Mutating a minibinder against a bacterial cofactor biosynthesis protein

The target is a bacterial dinitrogenase iron-molybdenum cofactor biosynthesis domain-containing protein: MIIGICAKETGLNSPVADRFGRAECYVLFDTETKEARTIENTAKNSASGAGGRAVRLLDENGVSVTLAPELGPKAMDAIKAFEISAYSYGESKTVKEALENYEAGKLEEFKTNSTESHHGLRRV

The starting design is a 67-residue minibinder: SMEYAMELIEEFRHFHGKAIYYLRIVKMLDAMKAPNEIFNEYYRKHMVVKRIAEYYRNEYNDHMAAQ

The two are predicted to dock like this:
Amino acid sequence: MIIGICAKETGLNSPVADRFGRAECYVLFDTETKEARTIENTAKNSASGAGGRAVRLLDENGVSVTLAPELGPKAMDAIKAFEISAYSYGESKTVKEALENYEAGKLEEFKTNSTESHHGLRRV
Amino acid sequence: SMEYAMELIEEFRHFHGKAIYYLRIVKMLDAMKAPNEIFNEYYRKHMVVKRIAEYYRNEYNDHMAAQ
């Protein structure tokens, strides 16, 4: 599983970012290999759609869980569409701290209040 | 912007094409009476990329309405 964390700098010691879609970069942590890598956020300076572009970037890198500060409704729509689970890193100060708090089950998941599932159940 | 609108259309076409591709596989598996496990796997793949395509279509419509 790959966890993407909003970051200001390279690596696990980076401060967490203040914004999801305009973060400087994302630290990607592989929970199976215990390896971390950092990718630049190519959408950080976008005039429109930074949140959605950031979600697409995370999806392209195999991210299934993201740790983030806050999410607007459009970023949340993208998160839901790409089936990424999003958690608030709360009071965490660094990427490493946020990751440790996630693994300890201490972080709150960003929730949607939508109860409607419109899956076209063609066979089930 | 027009650049953003074009990007949304390109992403829509990409994921819509994947949705059609997976639907063809689902129909083939159904015709073959394949095990439910593999049928449901490809049906889920189809539904995921269809949802993503719908997201881009909605974003395009919202963007164009705001112009």

The site on the target includes a helix bearing Arg53 and Arg56, a neighbouring patch of nonpolar Ala78, Ala81 and Phe82, and a tail containing Leu121, Arg122 and Arg123. The charged Lys74, Asp77 and Glu83 flank the patch, and the binder lays two helices across this surface.

All structures and binding outcomes here are computational estimates, not measurements. Each design is made from, and compared with, the best one so far, called the template.

The first design changes glutamate 7 to tyrosine, and predicted affinity rises. On the binder's first helix, Glu7 rests against the target's Arg53 and forms a salt bridge with it. Tyrosine gives up the charge pairing but keeps the packing, and its broad ring may offer arginine a better surface to lie on. Tyr7 joins the template.

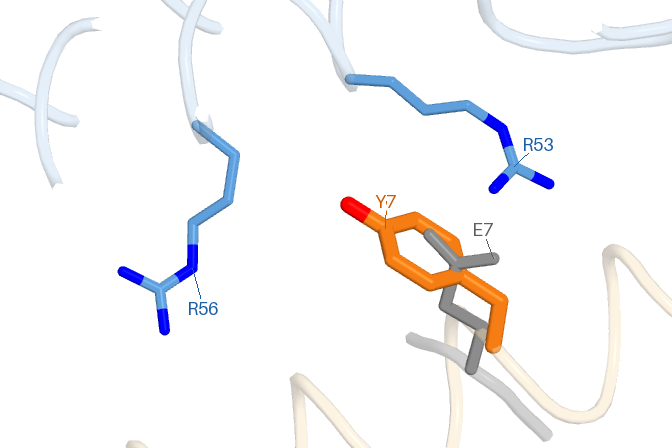
Glutamate 7 to tyrosine near the target's Arg53 and Arg56, with the old side chain gray, the new one orange and target residues blue. Only one of the repeated predictions is pictured each time, with dashes for its possible hydrogen bonds; the text counts only contacts that most of the models share.

Nearby, mutating tyrosine 4 to threonine is expected to hurt. The ring covers the target's Ser48, Gly49 and Arg53, whereas threonine makes only a hydrogen bond to Ser48. Farther away, the binder gains packing on the target's Leu121 and loses a salt bridge to Glu83. The lost ring surface is a likely cost, and Tyr4 stays.

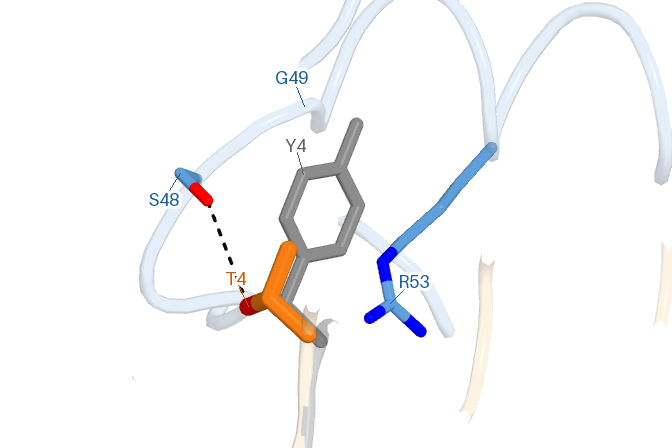
Tyrosine 4 to threonine, with the target's Ser48, Gly49 and Arg53.

With glutamate 11 changed to glutamine, predicted affinity falls sharply. Glu11, also on the first helix, forms a salt bridge with the target's Arg56, and the variant cannot be placed reliably on the target. Glutamine is similar in size but neutral, which suggests that the charge matters here. The template keeps Glu11.

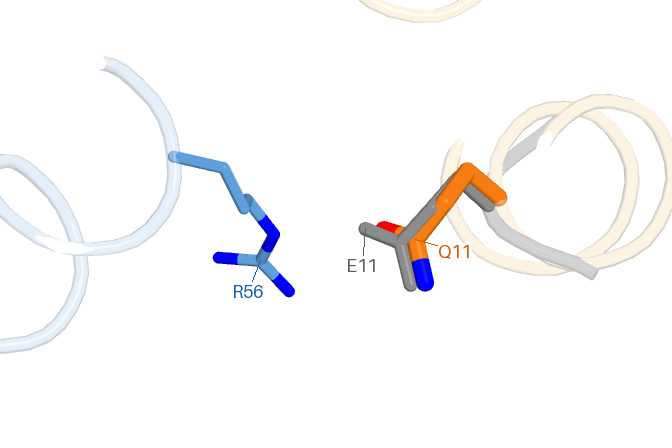
Glutamate 11 to glutamine beside the target's Arg56, with the variant laid onto the template's pose.

The next design combines tyrosine 43 to alanine with histidine 63 to phenylalanine, and it ranks higher. Both sit on the second helix, and neither has a steady target contact in the current template. Afterwards, Ala43 just grazes the target's Leu121, as Phe63 does Ser48. Such faint contacts do not explain the gain, and neither mutation can be credited alone. Both are carried forward.

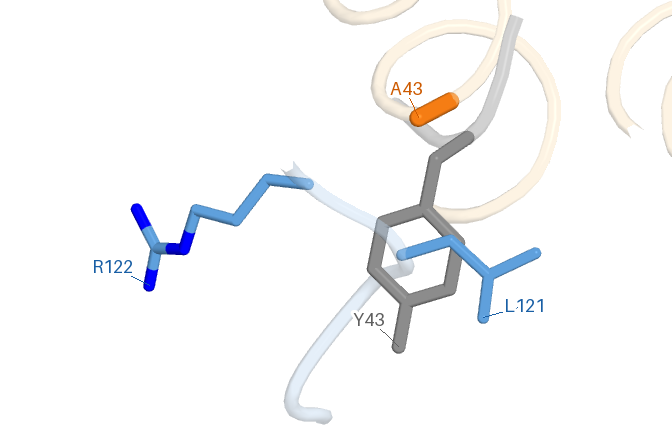
Tyrosine 43 to alanine, with the target's Leu121 and Arg122.

Changing asparagine 36 to aspartate lowers predicted affinity. Asn36, early in the second helix, lies against Arg123 in the target's tail. A negative charge might seem a natural partner for arginine, but aspartate makes no lasting contact with the target. Losing that packing may account for the drop, and Asn36 is retained.

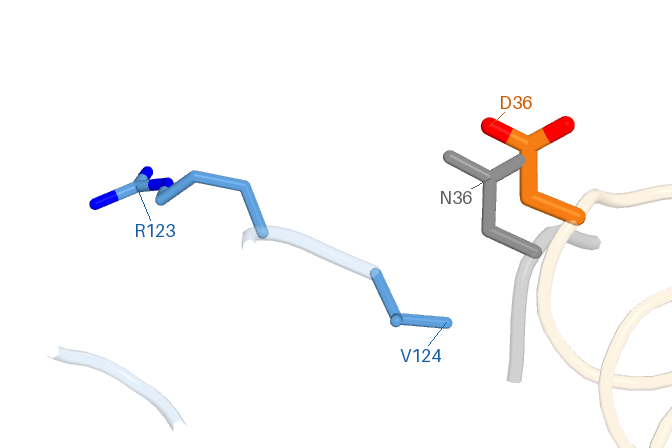
Asparagine 36 to aspartate, with the target's Arg123 and Val124.

Back on the first helix, a design with tyrosine 7 changed to lysine ranks far lower. The ring that lay against the target's Arg53 is gone, and the modelling finds no convincing bound arrangement. Repulsion between lysine and the nearby target arginines is a plausible cause. Tyr7 remains.

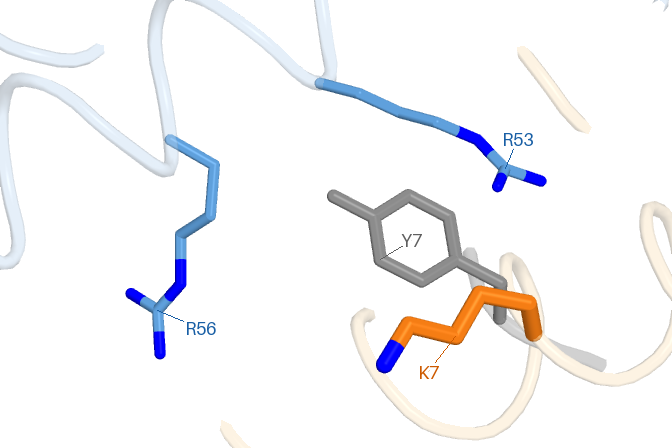
Tyrosine 7 to lysine, with the target's Arg53 and Arg56.

Mutating glutamate 54 to arginine leaves predicted affinity about the same. Neither side chain engages the target steadily from this second-helix position, which may be why reversing the charge is tolerated. The binder's Asp30 and Asn36 pick up contacts with the target's tail, but with no clear benefit, and the template is unchanged.

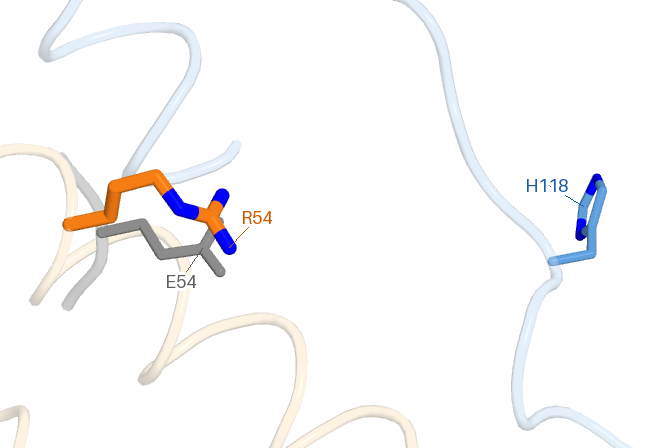
Glutamate 54 to arginine, with the target's His118.

In the middle of the second helix, changing valine 48 to histidine is expected to help. Valine only brushes the target's Ala81 and Glu83, while histidine packs against Phe82 and Glu83 and hydrogen bonds to the latter. A polar ring seems to suit this border between nonpolar and charged surface. Elsewhere, the binder's Arg44 loses its salt bridge to Glu83, while Asp30 and Asn36 gain contacts with the target's tail. His48 enters the template.

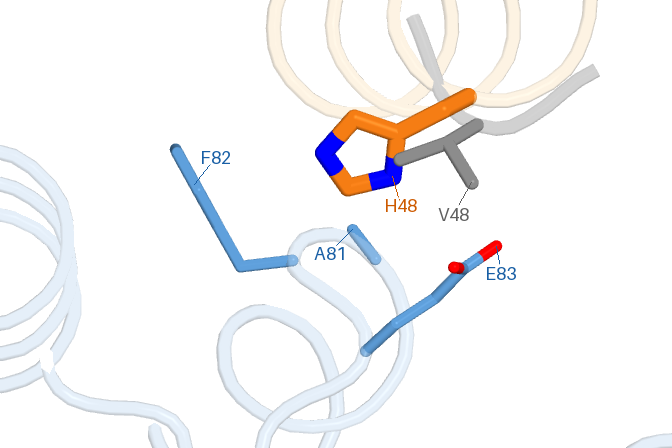
Valine 48 to histidine, with the target's Ala81, Phe82 and Glu83.

Two turns along, mutating tyrosine 55 to leucine gives a much lower predicted affinity. Tyrosine spans the target's Asp77, Ala78, Ala81 and Phe82. Leucine keeps the others but no longer reaches Phe82, and the binder's Arg51 stops packing against Glu83, although Ile52 gains contact with Ala81. Being hydrophobic is apparently not enough here, so Tyr55 stays.

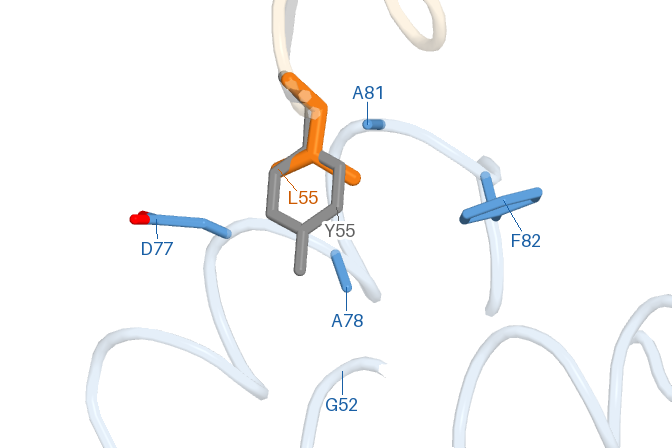
Tyrosine 55 to leucine, with the target's Gly52, Asp77, Ala78, Ala81 and Phe82.

Changing tyrosine 55 to isoleucine also ranks far lower. Where the tyrosine sat across the nonpolar patch, this variant has no dependable placement to inspect. Like leucine, isoleucine lacks the reach, flat ring and hydroxyl of tyrosine, any of which could matter. The mutation is dropped.

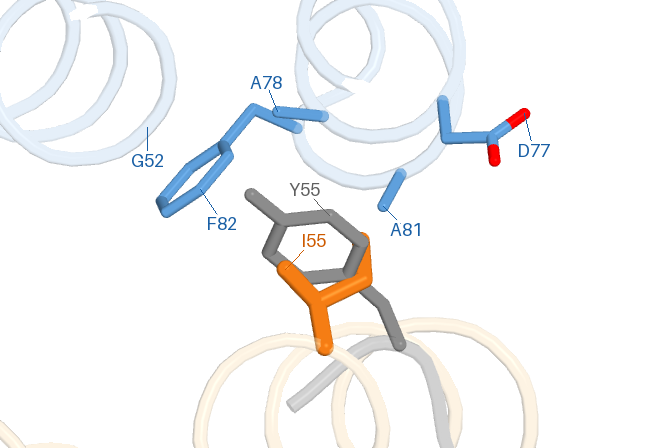
Tyrosine 55 to isoleucine, with the target's Gly52, Asp77, Ala78, Ala81 and Phe82.

Another design pairs glutamate 11 to serine with phenylalanine 39 to aspartate, and predicted affinity falls. Serine replaces the salt bridge to the target's Arg56 with a hydrogen bond. On the second helix, aspartate loses the packing that Phe39 had on the target's Arg122. The binder's Asp30 and Asn36 also let go of Arg122, and Tyr4 of Arg53. Either mutation could be responsible, and neither is kept.

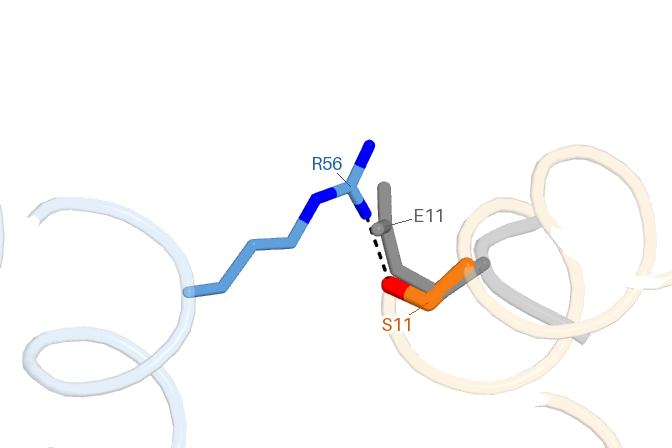
Glutamate 11 to serine, with the target's Arg56.

Mutating phenylalanine 39 to tyrosine makes little difference to the ranking. Both rings lie against the target's Arg122, so the added hydroxyl appears to bring nothing useful. The template keeps Phe39.

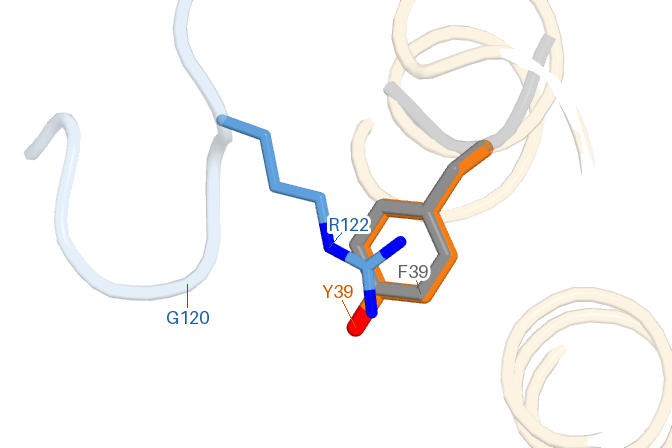
Phenylalanine 39 to tyrosine, with the target's Gly120 and Arg122.

Next door, changing asparagine 40 to phenylalanine is expected to hurt. Asn40 nestles against the target's Leu121 and Arg122 and hydrogen bonds to the Arg122 backbone. The phenylalanine ring cannot make that bond and finds no steady contact. The binder shifts, and Asp30 and Asn36 lose contacts with the tail, suggesting that the small amide helps hold this region together. Asn40 stays.

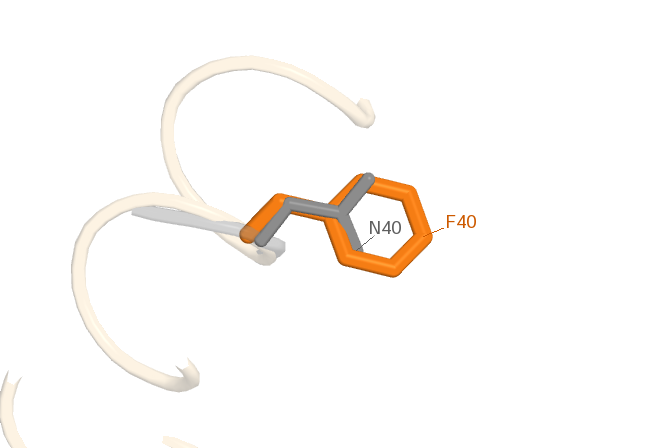
Asparagine 40 to phenylalanine, with the old binder laid onto the new pose and no target residue close enough to draw.

When glutamate 11 to phenylalanine is combined with tyrosine 55 to phenylalanine, predicted affinity falls steeply. The design removes both the charge that pairs with the target's Arg56 and the hydroxyl of the ring on the nonpolar patch, and no trustworthy complex emerges. The earlier glutamine result makes position 11 a suspect, but the effect of Phe55 alone is unknown. Neither mutation is carried forward.

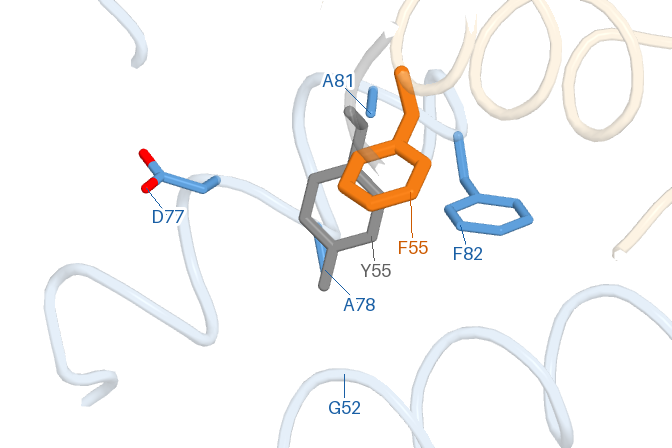
Tyrosine 55 to phenylalanine, laid onto the template's pose, with the target's Gly52, Asp77, Ala78, Ala81 and Phe82.

A design that returns tyrosine 7 to glutamate ranks lower. A salt bridge to the target's Arg53 reappears in place of the ring's packing. This agrees with the first comparison at this position, now in a different template, and Tyr7 is retained.

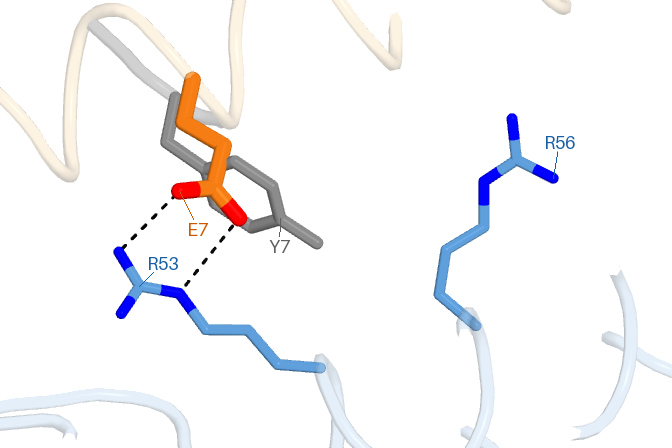
Tyrosine 7 to glutamate, with the target's Arg53 and Arg56.

On the second helix, mutating isoleucine 52 to methionine is expected to hurt a great deal. Both side chains touch the target's Phe82, so the contacts do not explain the drop. The stiffer, branched isoleucine may simply fit better than flexible methionine. Ile52 stays.

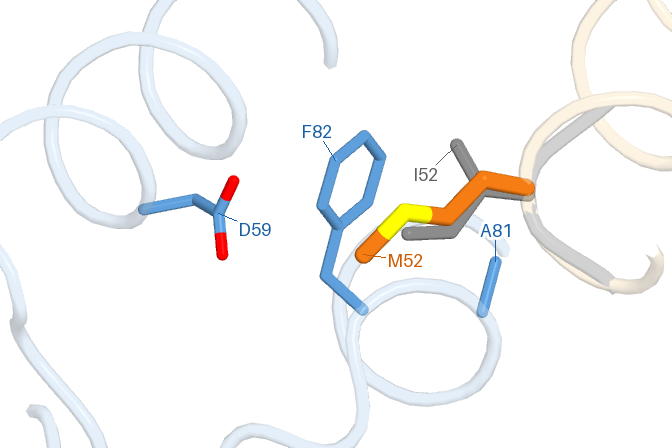
Isoleucine 52 to methionine, with the target's Asp59, Ala81 and Phe82.

The best design overall carries glutamate 7 to tyrosine, tyrosine 43 to alanine, valine 48 to histidine and histidine 63 to phenylalanine. It ranks far higher than the start, and its interface is predicted with confidence.

Its sequence is: SMEYAMYLIEEFRHFHGKAIYYLRIVKMLDAMKAPNEIFNEYARKHMHVKRIAEYYRNEYNDFMAAQ

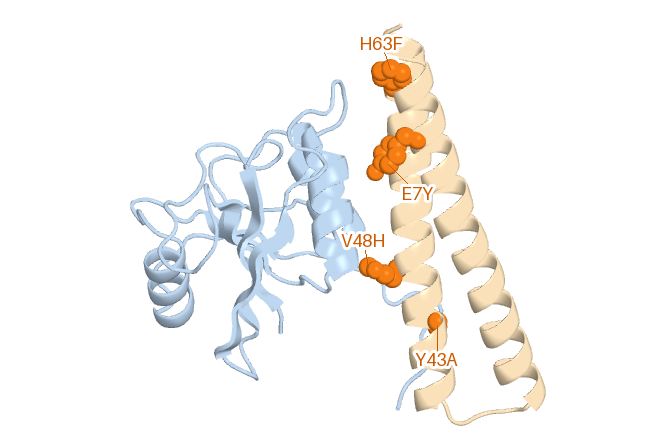
The whole final complex, with the target pale blue, the binder pale orange and the side chains that differ from the start as orange spheres.

Along the binder's first helix, the predictions favor different partners for two target arginines. Arg53 is best served by tyrosines at positions 4 and 7, while Arg56 is best served by a negatively charged glutamate at 11. Against the patch around the target's Phe82, they favor histidine at binder position 48, isoleucine at 52 and tyrosine at 55. For the target's tail, they favor asparagines at 36 and 40, which hydrogen bond to its backbone, and either phenylalanine or tyrosine at 39. The binder's Phe15 and Tyr56 also cover Phe82, and Glu59 and Asp62 pair with the target's Lys74, though these positions are untested.

The predictions argue against lysine at 7, losing the charge at 11, and trading the tyrosines at 4 or 55 for smaller side chains. They also disfavor methionine at 52, aspartate at 36 and a bulky ring at 40. On this arginine-rich site, an opposite charge is not always the preferred partner, and close packing and well-placed hydrogen bonds appear to count as well.